An exposed β-strand beside a helix poses two chemical problems: its backbone needs hydrogen-bond partners, and the neighbouring surface mixes oily side chains with charged ones. The target here is a radical SAM protein from Eubacteriales, possibly just one domain. All structures and binding outcomes below are computed, not measured.

Target: MVKYIEWHFTNACNLKCLHCMCNSGNEKVNIKESQKHSLEFIKMIKPECVNMTGGEPLLSHDIFNIAQIMTNNNITLTLSTNGTCKNNVEIRDILKYFKGGIQFSLDSPSPQIHDYLRGVKGAYEDTINFIDCLRSYDSGYDIQLCMCLNKYNYKDICEYEDILNKYSINSFKVLSMYDIG

Starting minibinder: MKKISYYFIPVESDDDDEDLKLVAYLKVVEDDDGDKYIHLRAISQKEANKLIDELKEAGNDVYVVN

Backbone model:
Amino acid sequence: MVKYIEWHFTNACNLKCLHCMCNSGNEKVNIKESQKHSLEFIKMIKPECVNMTGGEPLLSHDIFNIAQIMTNNNITLTLSTNGTCKNNVEIRDILKYFKGGIQFSLDSPSPQIHDYLRGVKGAYEDTINFIDCLRSYDSGYDIQLCMCLNKYNYKDICEYEDILNKYSINSFKVLSMYDIG
Amino acid sequence: MKKISYYFIPVESDDDDEDLKLVAYLKVVEDDDGDKYIHLRAISQKEANKLIDELKEAGNDVYVVN
Repeated sequence: MVKYIEWHFTNACNLKCLHCMCNSGNEKVNIKESQKHSLEFIKMIKPECVNMTGGEPLLSHDIFNIAQIMTNNNITLTLSTNGTCKNNVEIRDILKYFKGGIQFSLDSPSPQIHDYLRGVKGAYEDTINFIDCLRSYDSGYDIQLCMCLNKYNYKDICEYEDILNKYSINSFKVLSMYDIG
Repeated sequence: MKKISYYFIPVESDDDDEDLKLVAYLKVVEDDDGDKYIHLRAISQKEANKLIDELKEAGNDVYVVN
């Protein structure tokens, strides 16, 4: 039985992460054809859950249409995002389609360290604002934080408690570079 | 004990450049209960060739479908 598909939905990304080389700007792949073929495969397999990830899935204008197709096929959806694209989406659509919850990438509780690792100033603040907005809509929605462990942030693992408590974060995951694969 | 298999499946594409042709990459992890967890992404043929070589050199089960 296929329980789970980690779908790297798109290669496009609005960040320049030091530790995540998703080939943004260097890879030429027909994204529309890729998504079409992957969606037909997923519909045939009918997994229990699909996590939509990739570069940054919320850059896609098609993500909610595709999410609707999958949920109409009784697939539970989760979303993994860097959290910097809140202005591209309606919060109610996140809650409607991604009923399994959302994972935000947050590599440090220090804005300075997080923004350095992600290559864009303001990334931390954007992600925190996205989380805060979600909590204003639904206090029970499943929110997870994910830290990608590296030499710049390894001492920060124990420093997340205040954020986890303030925003009622449901879980905290730590990944190594070998887990990204 | 988990079993890991890697699949590279060519996908119909309008791109005439062989290096840019679309390949479906699947990493399939099967647990002891026979349940499957799949990592799915599309990559270029150029990236696929590099990854195939690296995975084979590391001793993995790699399946290249034609």

The binder's third strand pairs with the target's backbone from M1 to H8, while its second strand and a loop face the target helix bearing H37 and F41. Every swap is in the binder, and each variant is compared with the template, the best design so far.

D35->S/K36->D/L40->F alters the pairing strand. D35 forms a salt bridge with target K3, K36 pairs with target M1 and K3, and L40 nestles among target I5, W7, S38 and I42. What follows for predicted binding is severe impairment. No reliable pose emerges, so lost charge pairing and crowding by phenylalanine are only possible explanations.

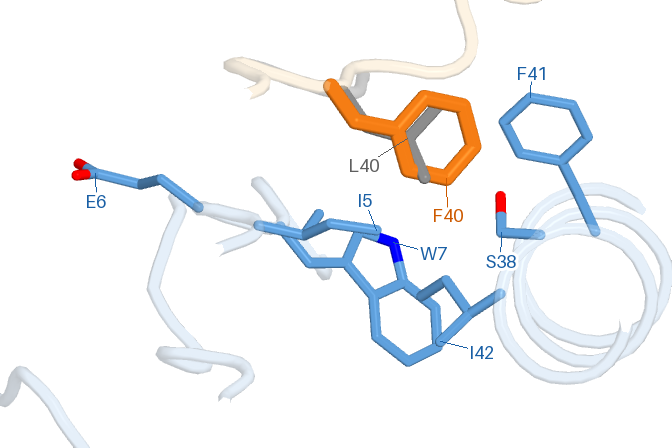
L40->F beside target I5, W7 and I42, with the old side chain gray, the new orange and target residues blue. Throughout, dashed lines are the polar contacts of just the one model drawn; the description keeps to bonds found in a majority of the models.

In K36->L/E57->D, the lysine also rests against target V2, while E57 has no lasting contact. According to the prediction, the binder is no better or worse at holding the target. Leucine keeps the same contacts, suggesting that the lysine's charge is dispensable.

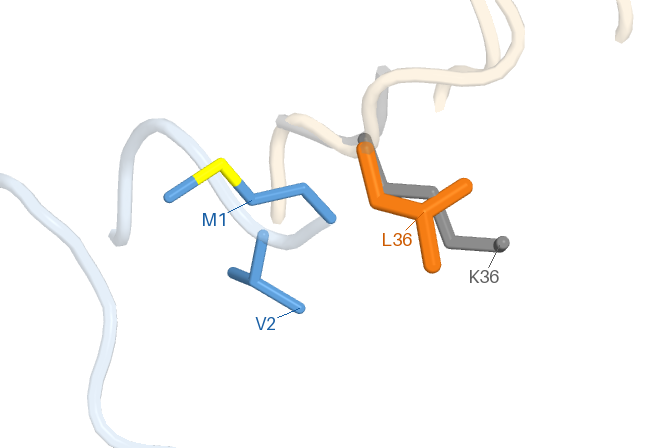
K36->L beside target M1 and V2.

K36->Y/A42->P replaces that lysine and an alanine grazing target E27, V29 and S34. The model suggests little effect on binding. Tyrosine preserves the backbone pairing, and proline meets target H8 and S34 without evident benefit.

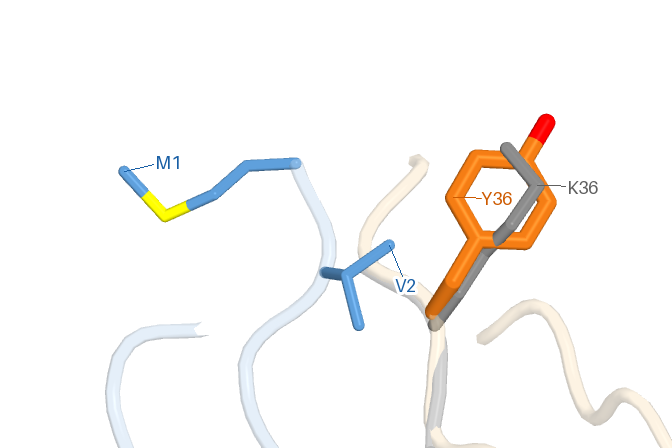
K36->Y with target M1 and V2.

E12->P/D14->E/S44->T changes two acids near target E33 and a serine brushing target E27 and V29. Predicted binding improves, and this becomes the template. P12 lies against target H37, E14 has no steady contact, and T44 skims target V29. Less repulsion and a firmer loop may both help, though no swap is isolated.

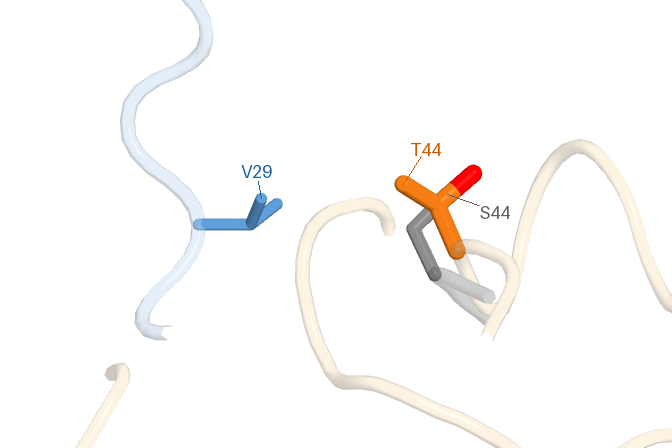
S44->T near target V29.

P12->A/L22->V/L26->F replaces residues resting on target H37, V29 and F41, respectively. With these in place, modelled binding is weaker than the template's. V22 and F26 keep their partners, but A12 leaves target H37, a plausible contributor to the loss.

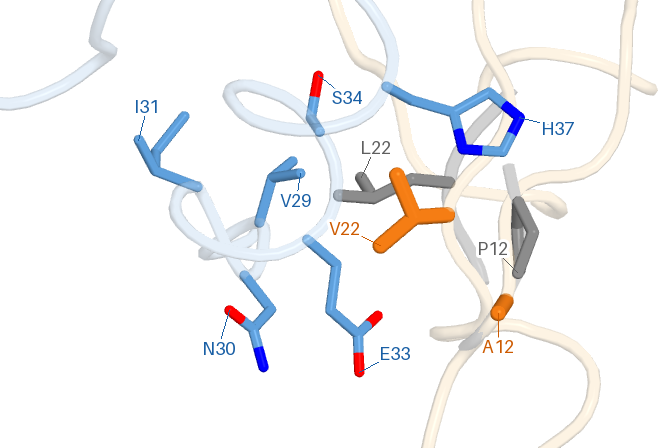
L22->V and P12->A near target V29, E33, S34 and H37.

In I9->G/P10->L/Y37->F, the first two residues graze target H37, and Y37 lies against target K3 and Y4. The predicted result is impairment. F37 keeps both partners, but G9 and L10 make no steady contact, and binder V11 leaves target E33. Added flexibility before the loop may be responsible.

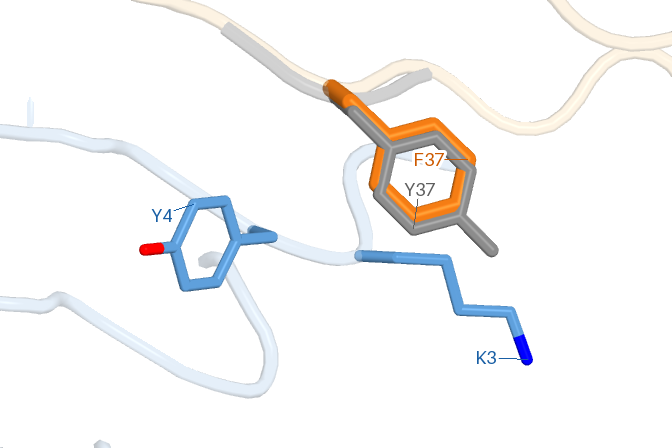
Y37->F beside target K3 and Y4.

I9->L/R41->E changes that isoleucine and an arginine lying on target H8. According to the prediction, the binder holds the target about as well. L9 has no steady partner, E41 still touches target H8, and binder H39 shifts from target E6 to hydrogen-bond with H8. Positive charge at 41 seems unnecessary.

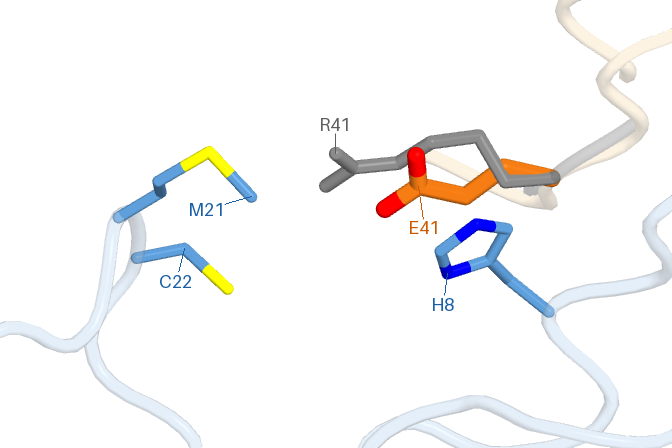
R41->E near target H8, M21 and C22.

P12->F/D35->N/A42->P replaces the proline on target H37, the acid paired with target K3, and an alanine skimming target N11 and S34. The model says this likely diminishes binding. F12 hydrogen-bonds to target H37 through its backbone but no longer packs there, and N35 loses the salt bridge. Either could matter, whereas P42, touching target S34, was tolerated earlier.

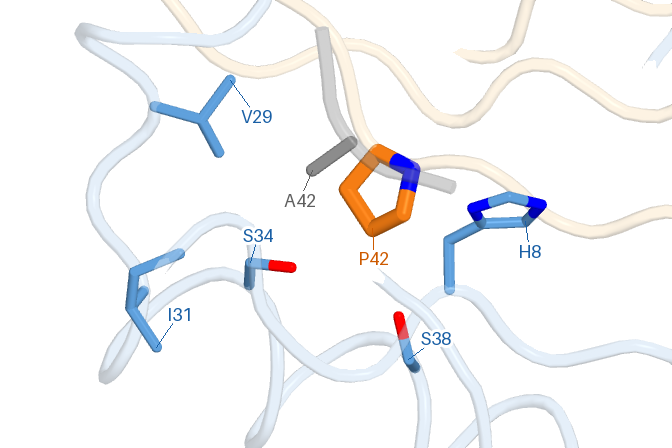
A42->P near target H8, S34 and S38.

K36->E/A42->M/A58->S changes the lysine on target V2, the same lightly touching alanine, and a residue outside the interface. Predicted binding is essentially unaffected. E36 keeps the pairing, and M42 reaches target S34, H37, S38 and F41. Binder L26 loses F41, however, so the contacts may simply be traded.

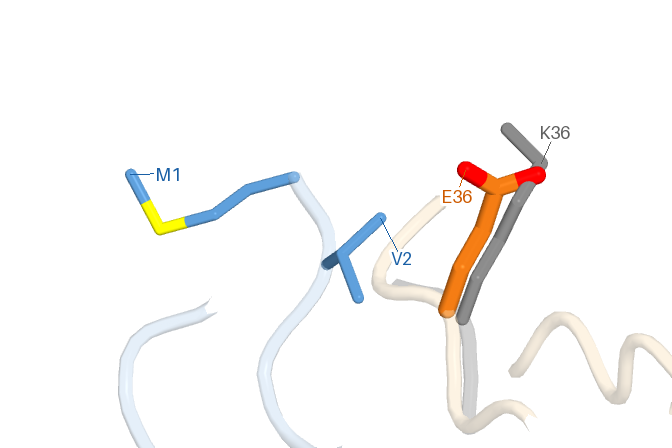
K36->E beside target M1 and V2.

A24->L/K36->L replaces an alanine just short of packing on target H37, and the lysine on target V2. Modelled binding is stronger, and this variant becomes the template. L24 reaches target F41, binder P12 adds a backbone hydrogen bond to target H37, and L36 keeps the lysine's contacts. Since K36->L appeared earlier without benefit, covering the aromatic ring with L24 is the likelier cause, even though binder E14 now sits near target E33.

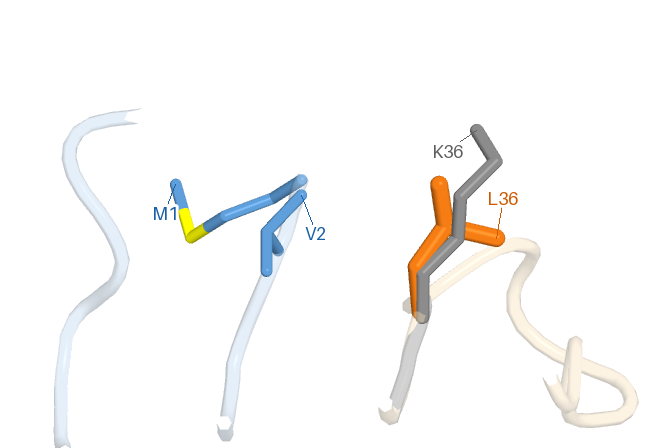
K36->L next to target M1 and V2.

H39->T/I43->V shortens residues that lie on target E6 and brush target V29, respectively. The prediction shows no net effect. T39 only skims target E6 and H8, and V43 still brushes V29, so neither position seems to contribute much.

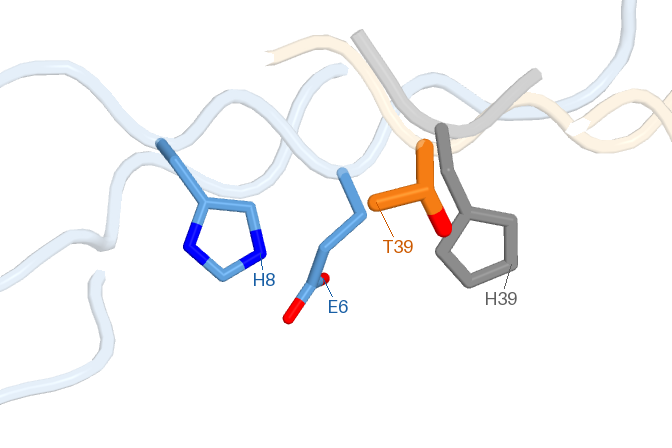
H39->T near target E6 and H8.

L22->F/Y37->H/R41->Y changes the leucine on target E33 and S34, the tyrosine on target K3 and Y4, and the arginine on target H8. According to the prediction, the binder holds the target less well. F22 adds target V29 and H37, binder H37 keeps the tyrosine's partners, and Y41 hydrogen-bonds to target H8 and the backbone of G181. Yet binder P12 and A42 lose their packing on the helix, perhaps displaced by the bulkier F22.

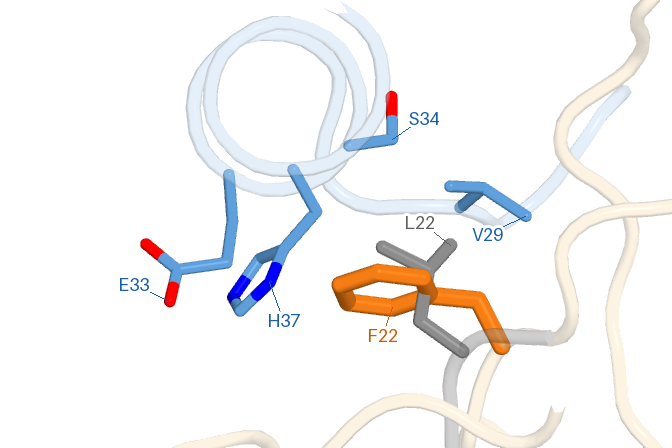
L22->F among target V29, E33, S34 and H37.

In Q45->R/E47->R, Q45 has no regular partner and E47 grazes target N26. The model indicates that binding likely stays level. R45 remains free and R47 only brushes target E27, apparently too loosely for the opposite charges to help.

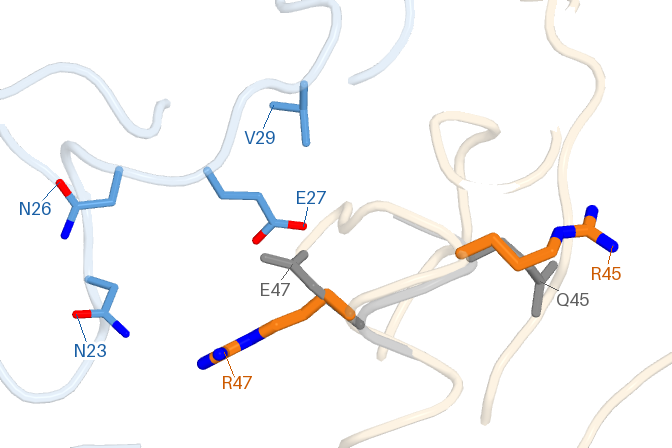
E47->R and Q45->R near target N23, N26, E27 and V29.

L20->N/E47->R pairs the same charge reversal with replacement of a leucine resting on target K28. Predicted binding hardly changes. N20 loses that contact, while R47 settles against target E27 and binder T44 hydrogen-bonds to it. These peripheral changes may be minor or may cancel.

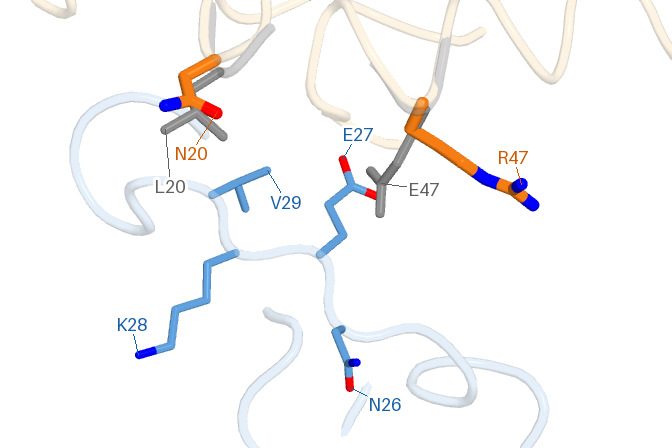
E47->R and L20->N near target N26, E27, K28 and V29.

I43->V/I52->R/V65->I changes a residue brushing target V29 and two without steady target contacts. Modelled binding is about the same as the template's. V43 skims target E27 and V29, and the others stay outside the interface, which probably explains the indifference.

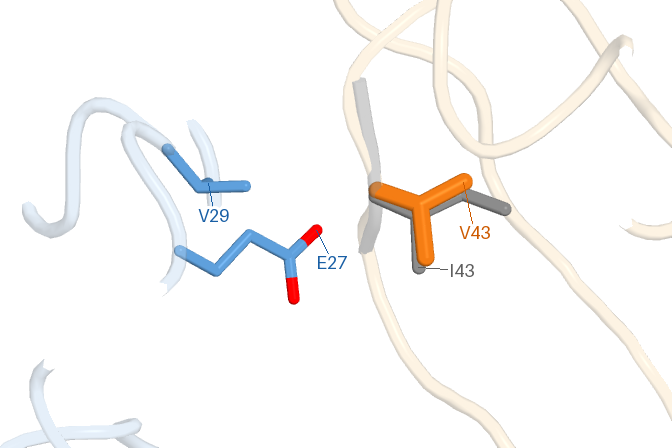
I43->V near target E27 and V29.

L26->I/L36->N replaces leucines on target F41 and V2. The predicted result is again no net effect. Both contacts survive, and binder I38 gains target I5 and F41. That asparagine serves at 36 suggests the backbone does most of the work there.

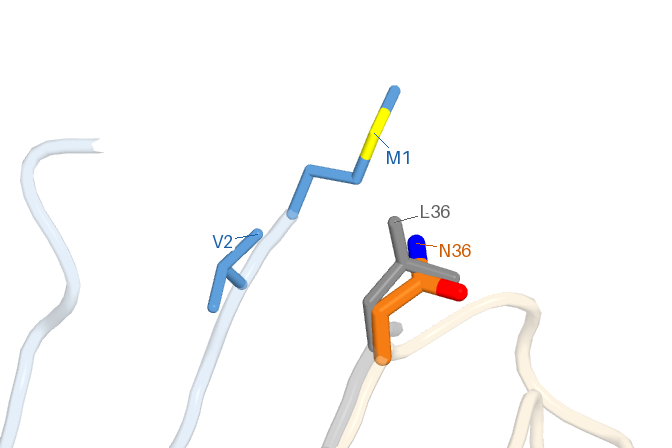
L36->N beside target M1 and V2.

L26->Q/L36->I/L40->Y changes those leucines and the one enclosed by target I5, W7, S38, F41 and I42. According to the prediction, the binder becomes far worse at holding the target. Q26 and I36 keep their partners. Y40 retains its backbone pairing and hydrogen-bonds to target S38, but loses I5 and I42, while binder L24 leaves target F41. A ring probably fits this pocket poorly, as the L40->F variant also hints, though polar Q26 may contribute.

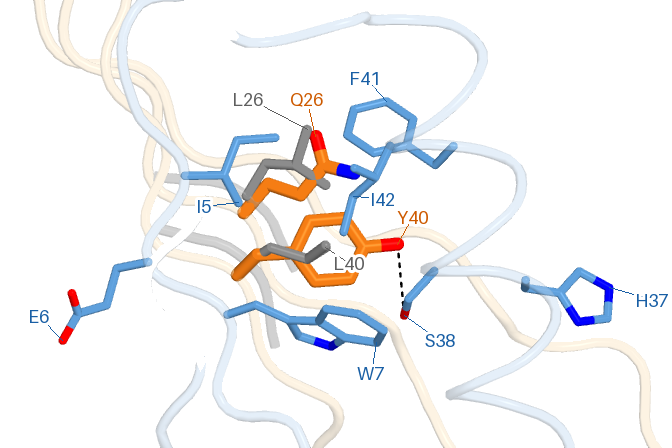
L40->Y and L26->Q among target I5, W7, S38, F41 and I42.

The best design carries E12->P/D14->E/S44->T and A24->L/K36->L. It is predicted to bind far better than the start, with a confidently modelled interface.

Final sequence: MKKISYYFIPVPSEDDDEDLKLVLYLKVVEDDDGDLYIHLRAITQKEANKLIDELKEAGNDVYVVN

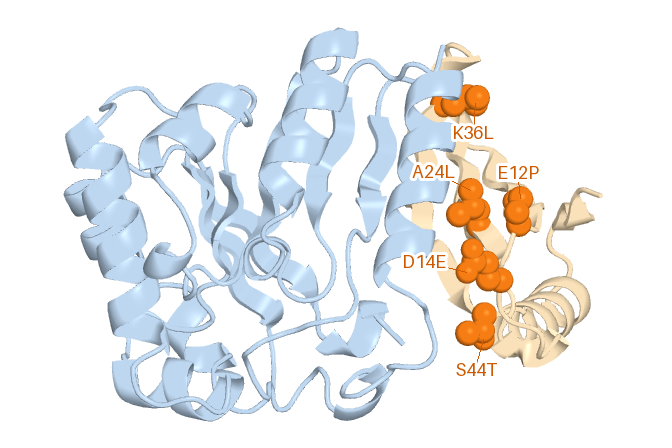
The final complex, with the target pale blue, the binder pale orange and side chains that differ from the start as orange spheres.

For this target, the predictions favor backbone pairing through binder positions 36, 38 and 40, with leucine at 40 filling the pocket between strand and helix. They favor aliphatic side chains at 24 and 26 over target F41, proline at 12 against target H37, and an acid at 35 facing target K3. Leucine at 22 and tyrosine at 37 are worth keeping, since every variant replacing them fared worse, although always alongside other swaps.

Position 36 accepts varied side chains, and the swaps tried at 39, 43, 45 and 47 make little predicted difference. The main things to avoid are an aromatic ring at 40, loosening the chain from 9 to 12, and added bulk that displaces existing packing on the target helix.